A minibinder against an archaeal Mrr domain protein

The surface this binder covers is an exposed β-strand near the target's C-terminus, together with the aromatic and positively charged side chains around it. The target is a restriction endonuclease type IV Mrr domain-containing protein from a Candidatus Aenigmatarchaeota archaeon, possibly a single domain of it. Every structure and binding verdict here comes from computation, and none from experiment.

Target sequence: MVNLYRRGRIGEKKVANYLKEKGFKIVRRSKGSRGPYDIYARKGENKYYIQVKTGSARATSKEIRRLRSVAKKRGGVAVVIHRDKGKHKWKYLGHW

Starting binder: QEEEEEIFRILLRLLNFFFEGITVISRRRRRNRYFFRIRARGRILDVDVDISPDGRFEITVEQ

The 63-residue binder pairs its fourth strand with the target strand through backbone hydrogen bonds and lays its first helix alongside. All mutations are in the binder, and each trial is compared with the baseline, the best design so far.

Trial 1 changes isoleucine 10 to arginine and phenylalanine 18 to serine, both in the helix. Ile10 rests on the target's Trp96, and Phe18 on its Phe24, Trp90 and Tyr92. Good or bad for binding?

Prediction: Good, and this becomes the baseline. Arg10 stays on Trp96, while Ser18 has no steady partner. The binder's Leu14 gains the target's Val77, and its Leu15 and Phe57 gain Tyr92, though some other contacts lapse. Removing a bulky ring may let the helix resettle, but neither mutation can be credited alone.

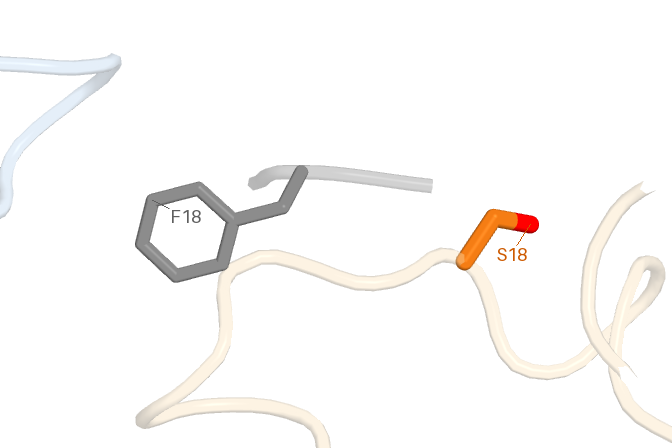
Phenylalanine 18 to serine, old binder overlaid on the new pose, with the old side chain gray, the new one orange and no target residue (blue in close-ups) near enough to draw. Throughout, dashed lines are the polar contacts of just the one model drawn; the discussion ignores those that don't recur across predictions.

Trial 2 changes leucine 14 to lysine. This helix residue lies against the target's Val77 and Tyr92, and its backbone hydrogen-bonds to Tyr48. Does the variant bind more tightly than the baseline?

Prediction: No, far less tightly. Lys14 touches the target's Trp96 instead, and the binder's Phe57 loses Tyr92 and Leu93. A charge is probably unwelcome in the hydrophobic spot that leucine fills.

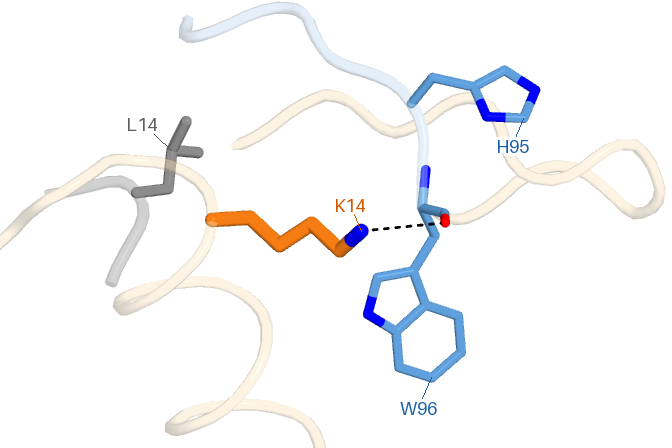
Leucine 14 to lysine, old binder overlaid on the new pose, with the target's His95 and Trp96.

Trial 3 changes leucine 14 to arginine, again replacing the side chain on the target's Val77 and Tyr92. How would you describe the impact on binding?

Prediction: Strongly negative, most likely. Arg14 also ends up on Trp96, and the binder's fourth strand loses the same packing. Two charged replacements faring alike suggest that this spot needs a nonpolar side chain.

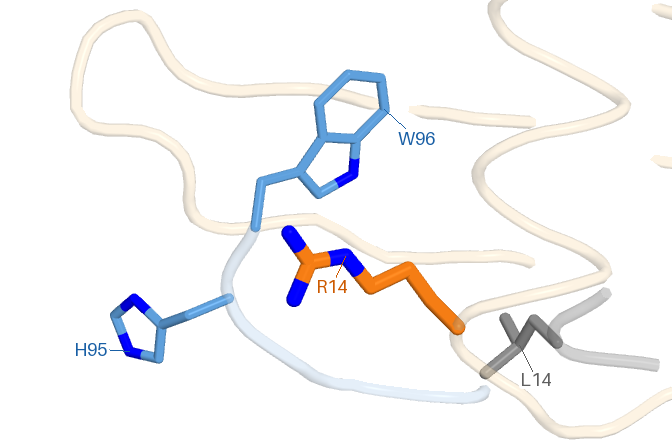
Leucine 14 to arginine, old binder overlaid on the new pose, with the target's His95 and Trp96.

Trial 4 changes isoleucine 59 to methionine and valine 61 to tyrosine in the pairing strand. Their side chains touch the target's Trp96 and Tyr92, respectively. Would the variant bind less well than the baseline?

Prediction: Yes, much less well. The backbone bonds survive, both new side chains meet Tyr92, and Tyr61 adds Trp90, so the contacts do not explain the drop. One possibility is that the β-branched originals hold the strand in better shape.

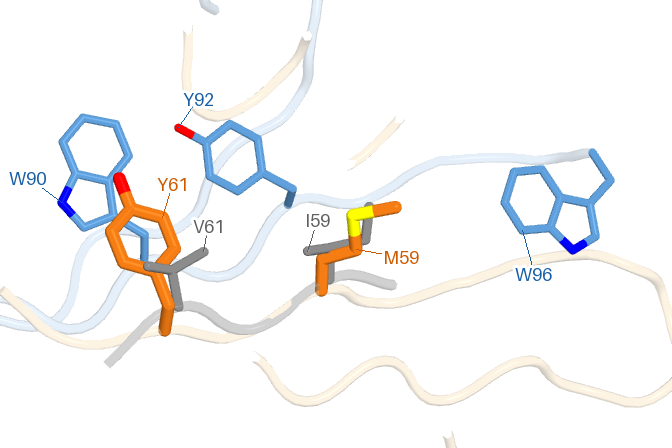
Isoleucine 59 to methionine and valine 61 to tyrosine, with the target's Trp90, Tyr92 and Trp96.

Trial 5 changes arginine 10 to tyrosine, where the helix leans on the target's Trp96. Can you tell whether the binder becomes less sticky?

Prediction: Yes, far less sticky. Tyr10 still touches Trp96, but the binder's Ile51 loses that residue, and its Phe57 loses Tyr92 and Leu93. A rigid ring may disturb packing that a flexible arginine accommodates.

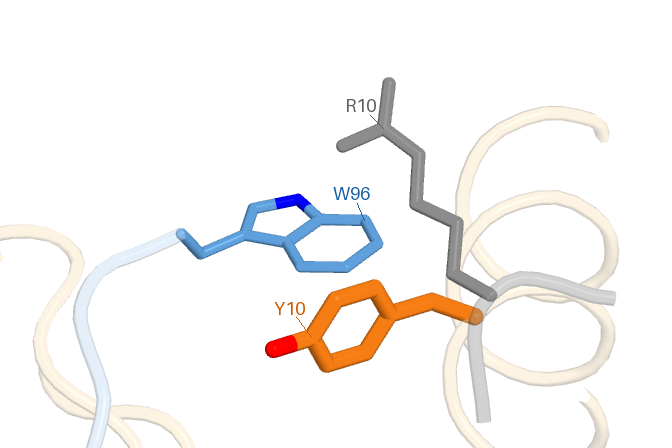
Arginine 10 to tyrosine, with the target's Trp96.

Trial 6 changes phenylalanine 17 to lysine near the end of the helix, where the baseline's ring has no steady target contact. Good or bad for binding?

Prediction: Good, and the mutation is kept. Lys17 lies against the target's Asn46 and makes a backbone hydrogen bond to Tyr48, while neighboring Ser18 gains hydrogen bonds to the target's Lys43 and Tyr48. Lysine probably suits this polar edge better than a hydrophobic ring does.

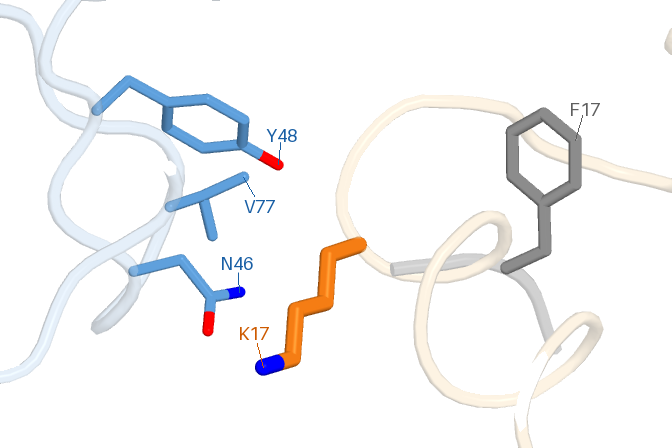
Phenylalanine 17 to lysine, old binder overlaid on the new pose, with the target's Asn46, Tyr48 and Val77.

Trial 7 changes phenylalanine 36 to methionine in the second strand, at a position with no steady target contact. Does the variant bind more tightly than the baseline?

Prediction: Yes, more tightly, and it becomes the baseline. Met36 has no steady contact either, but the binder's Ile7 gains the target's Trp96 and its Ile59 gains Tyr92. The effect is presumably indirect, through the binder's own packing.

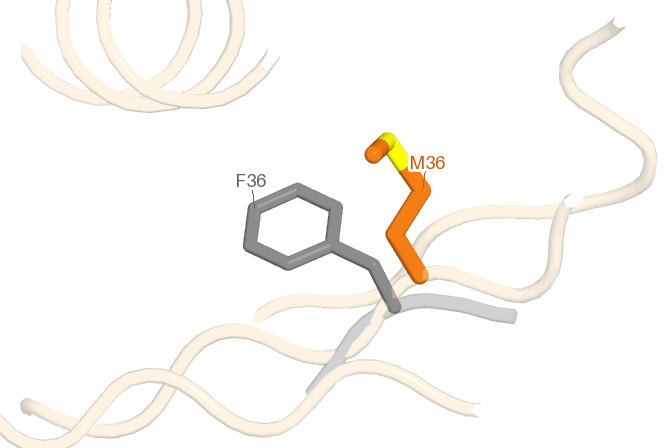
Phenylalanine 36 to methionine, with no target residue near enough to draw.

Trial 8 changes isoleucine 59 to valine and valine 61 to alanine. Both strand residues touch the target's Tyr92, and Ile59 also reaches Trp96. What impact on binding would you expect?

Prediction: Strongly negative, most likely. The backbone pairing holds, but Val59 no longer reaches Trp96, and Ala61 and Phe57 both lose Tyr92. The shorter side chains probably leave the target's rings poorly covered.

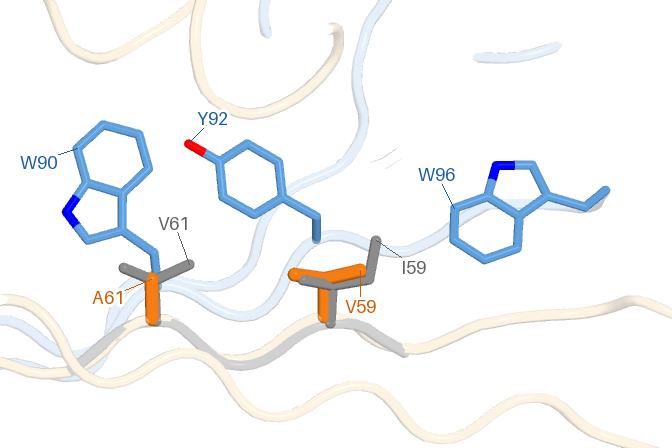
Isoleucine 59 to valine and valine 61 to alanine, with the target's Trp90, Tyr92 and Trp96.

Trial 9 changes glutamate 20 to lysine in the loop after the helix. The glutamate forms a salt bridge with the target's Lys43. Would the variant bind less well?

Prediction: Yes, less well. Lys20 only grazes Lys43, and the bridge is gone. The likely cost is in bringing two positive charges together.

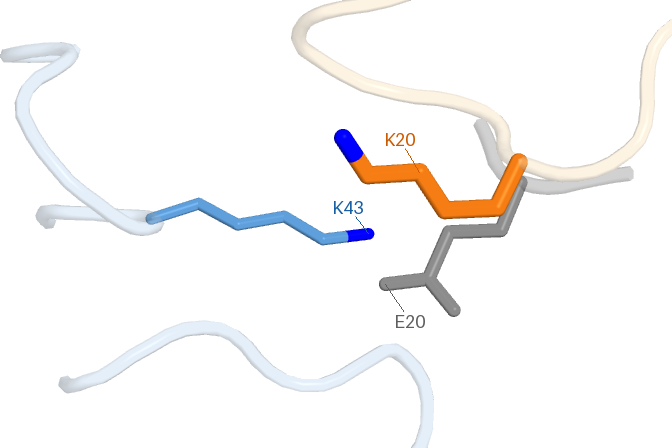
Glutamate 20 to lysine, with the target's Lys43.

Trial 10 changes glutamate 62 to arginine at the end of the pairing strand, where it rests against the target's Lys89. Does the binder become less sticky?

Prediction: No, about equally sticky, and the baseline stands. Arg62 rests on Lys89 too, which suggests that this contact depends little on charge.

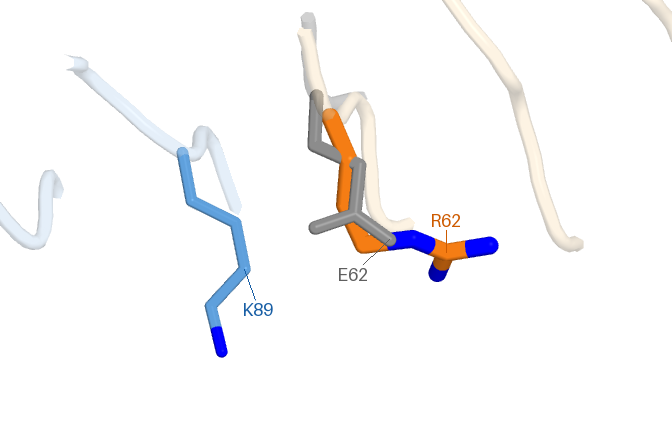
Glutamate 62 to arginine, with the target's Lys89.

Trial 11 changes phenylalanine 19 to alanine and glutamine 63 to asparagine. Phe19, just past the helix, lies against the target's Lys22 and Trp90, while the terminal Gln63 has no steady partner. Good or bad for binding?

Prediction: Very bad. Neither new residue holds a target contact, the binder's Ser18 loses Trp90, and its Glu20 loses the salt bridge. The missing ring is a plausible cause, though the trial does not isolate it.

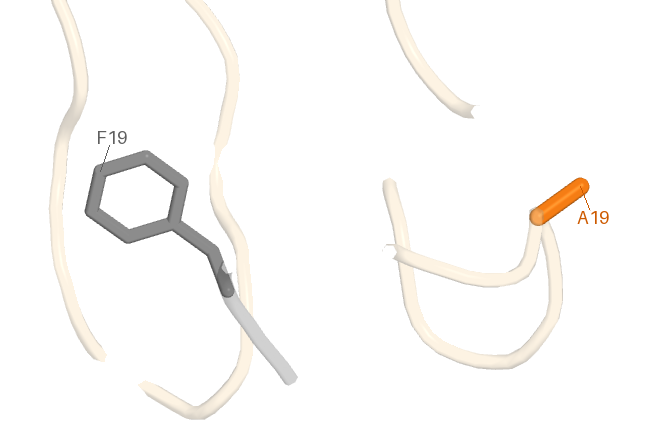
Phenylalanine 19 to alanine, old binder overlaid on the new pose, with no target residue near enough to draw.

Trial 12 changes arginine 56 to leucine and glutamine 63 to arginine. Arg56, in the pairing strand, touches the target's His95 and its like-charged Arg68, while Gln63 has no steady contact. Does the variant bind more tightly?

Prediction: No, far less tightly. Leu56 keeps both contacts without the like-charge pairing, and Arg63 finds no partner. The target's Lys22 loses the binder's Phe19 and now has the binder's Arg43 nearby. That may contribute, but contacts at the mutated positions do not explain the loss.

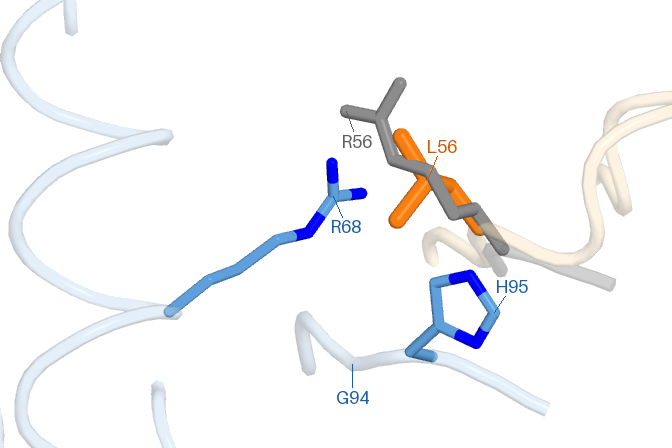
Arginine 56 to leucine, with the target's Arg68, Gly94 and His95.

Trial 13 changes valine 61 to aspartate. The valine pairs its backbone with the target's Trp90 and sets its side chain on Tyr92. How would you describe the impact?

Prediction: Strongly negative, most likely. Asp61 keeps the backbone bond but loses Tyr92, as does the binder's Leu14. Aspartate is charged and a poor strand former, and both traits probably count against it here.

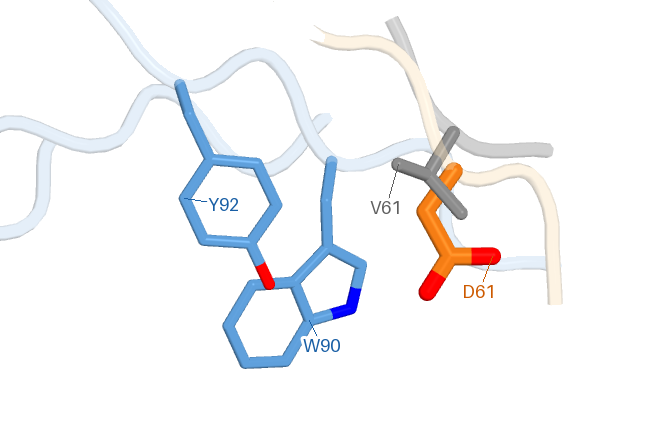
Valine 61 to aspartate, with the target's Trp90 and Tyr92.

Trial 14 changes phenylalanine 57 to tyrosine. This strand residue lies along the target from Tyr92 to Trp96, with backbone bonds to Arg68 and Gly94. Would the variant bind less well?

Prediction: No, about as well, and the baseline is unchanged. Tyr57 makes all the same contacts, so the shared ring seems to do the work, with room for a hydroxyl.

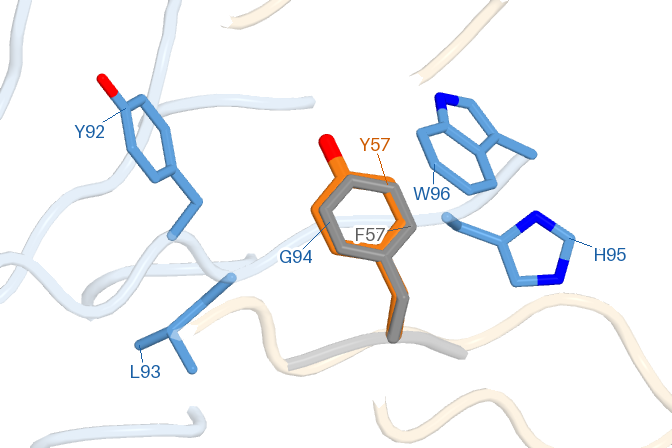
Phenylalanine 57 to tyrosine, with the target's Tyr92 through Trp96.

Trial 15 changes lysine 17 to isoleucine. The lysine touches the target's Asn46, and its backbone bonds to Tyr48. Would you say the binder becomes less sticky?

Prediction: Yes, far less sticky. Ile17 keeps Asn46 and bonds to the target's Lys43 instead, while the binder's Ser18 loses its backbone bonds to Lys43 and Tyr48. A branched, hydrophobic residue may seat the helix end poorly on this polar patch.

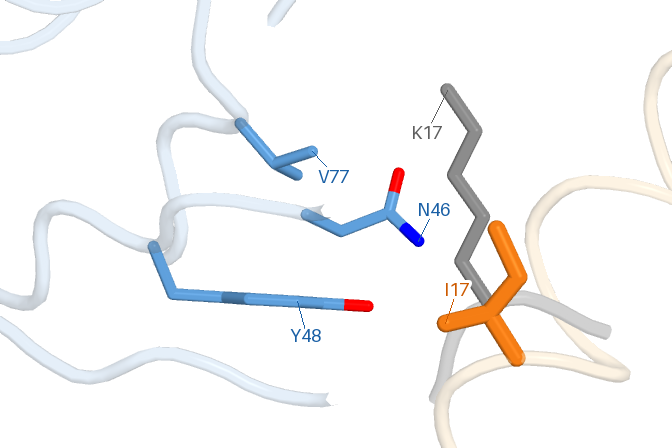
Lysine 17 to isoleucine, with the target's Asn46, Tyr48 and Val77.

Trial 16 changes glutamate 20 to valine and valine 49 to threonine. Glu20 bridges to the target's Lys43, and Val49, in the third strand, just brushes Trp96. Good or bad for binding?

Prediction: Neither good nor bad, so the baseline stays. Val20 hardly reaches Lys43, Thr49 has no steady contact, and the binder's Leu14 regains Val77. Unless something compensates, the salt bridge looks dispensable, which supports repulsion as the trouble with lysine here.

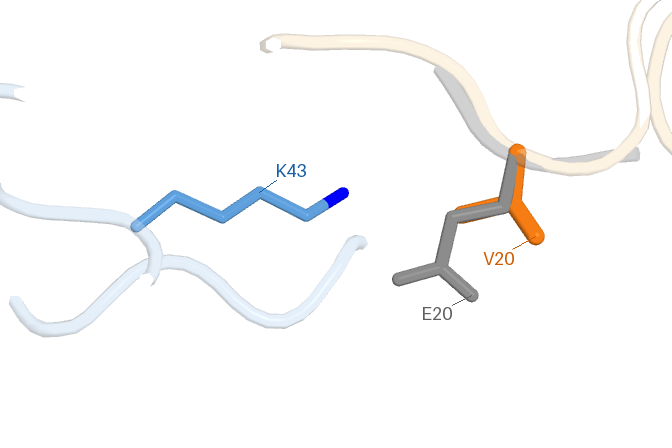
Glutamate 20 to valine, with the target's Lys43.

Trial 17 changes lysine 17 to tyrosine and isoleucine 51 to threonine. Lys17 engages the target's Asn46 and Tyr48, and Ile51, in the third strand, rests on Trp96. Does the variant bind more tightly?

Prediction: No, far less tightly. Thr51 keeps Trp96, but Tyr17 only skims Tyr92, and the binder's Ser18 again loses its backbone bonds. The echo of trial 15 points toward position 17, although threonine may share the blame.

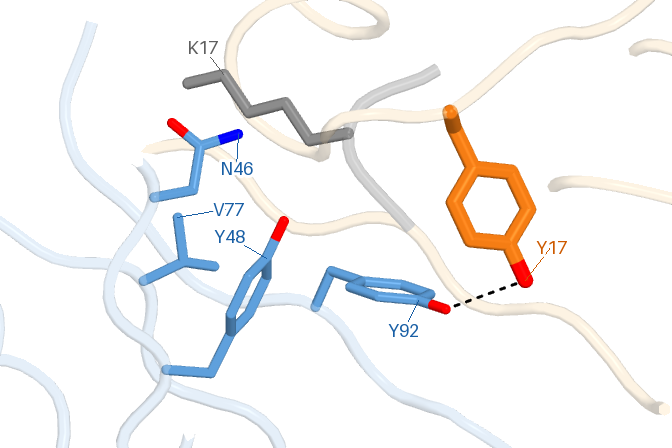
Lysine 17 to tyrosine, with the target's Asn46, Tyr48, Val77 and Tyr92.

The best design overall comes from trial 7. It carries isoleucine 10 to arginine, phenylalanine 17 to lysine, phenylalanine 18 to serine and phenylalanine 36 to methionine. It is predicted to bind far better than the start, with a confidently modelled interface.

Final binder: QEEEEEIFRRLLRLLNKSFEGITVISRRRRRNRYFMRIRARGRILDVDVDISPDGRFEITVEQ

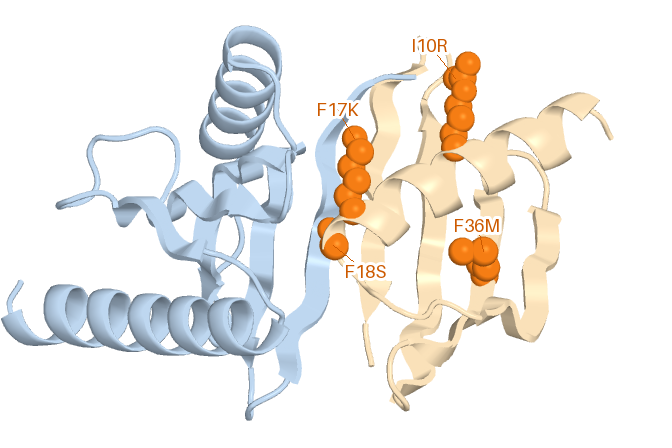
The final complex, with the target pale blue, the binder pale orange and side chains that differ from the start as orange spheres.

What does this target want from a binder? The predictions favor a strand paired with the target's backbone from Trp90 to Trp96, with nonpolar side chains covering Tyr92 and Trp96. On the binder, that means an aromatic ring at 57, isoleucine at 59, valine at 61 and leucine at 14, supported by Ile7, Leu15 and Ile51. Around that core they favor arginine at 10, lysine and serine at 17 and 18 beside the polar patch, and methionine at 36 away from the interface. The binder's Phe19 and Arg56 also look worth keeping, though that evidence comes from paired mutations.

The predictions tolerate tyrosine at 57, arginine at 62 and probably a neutral residue at 20. They disfavor positive charge at 14 or 20, aspartate at 61, tyrosine at 10, hydrophobic or aromatic residues at 17, and enlarging or shrinking 59 and 61 together.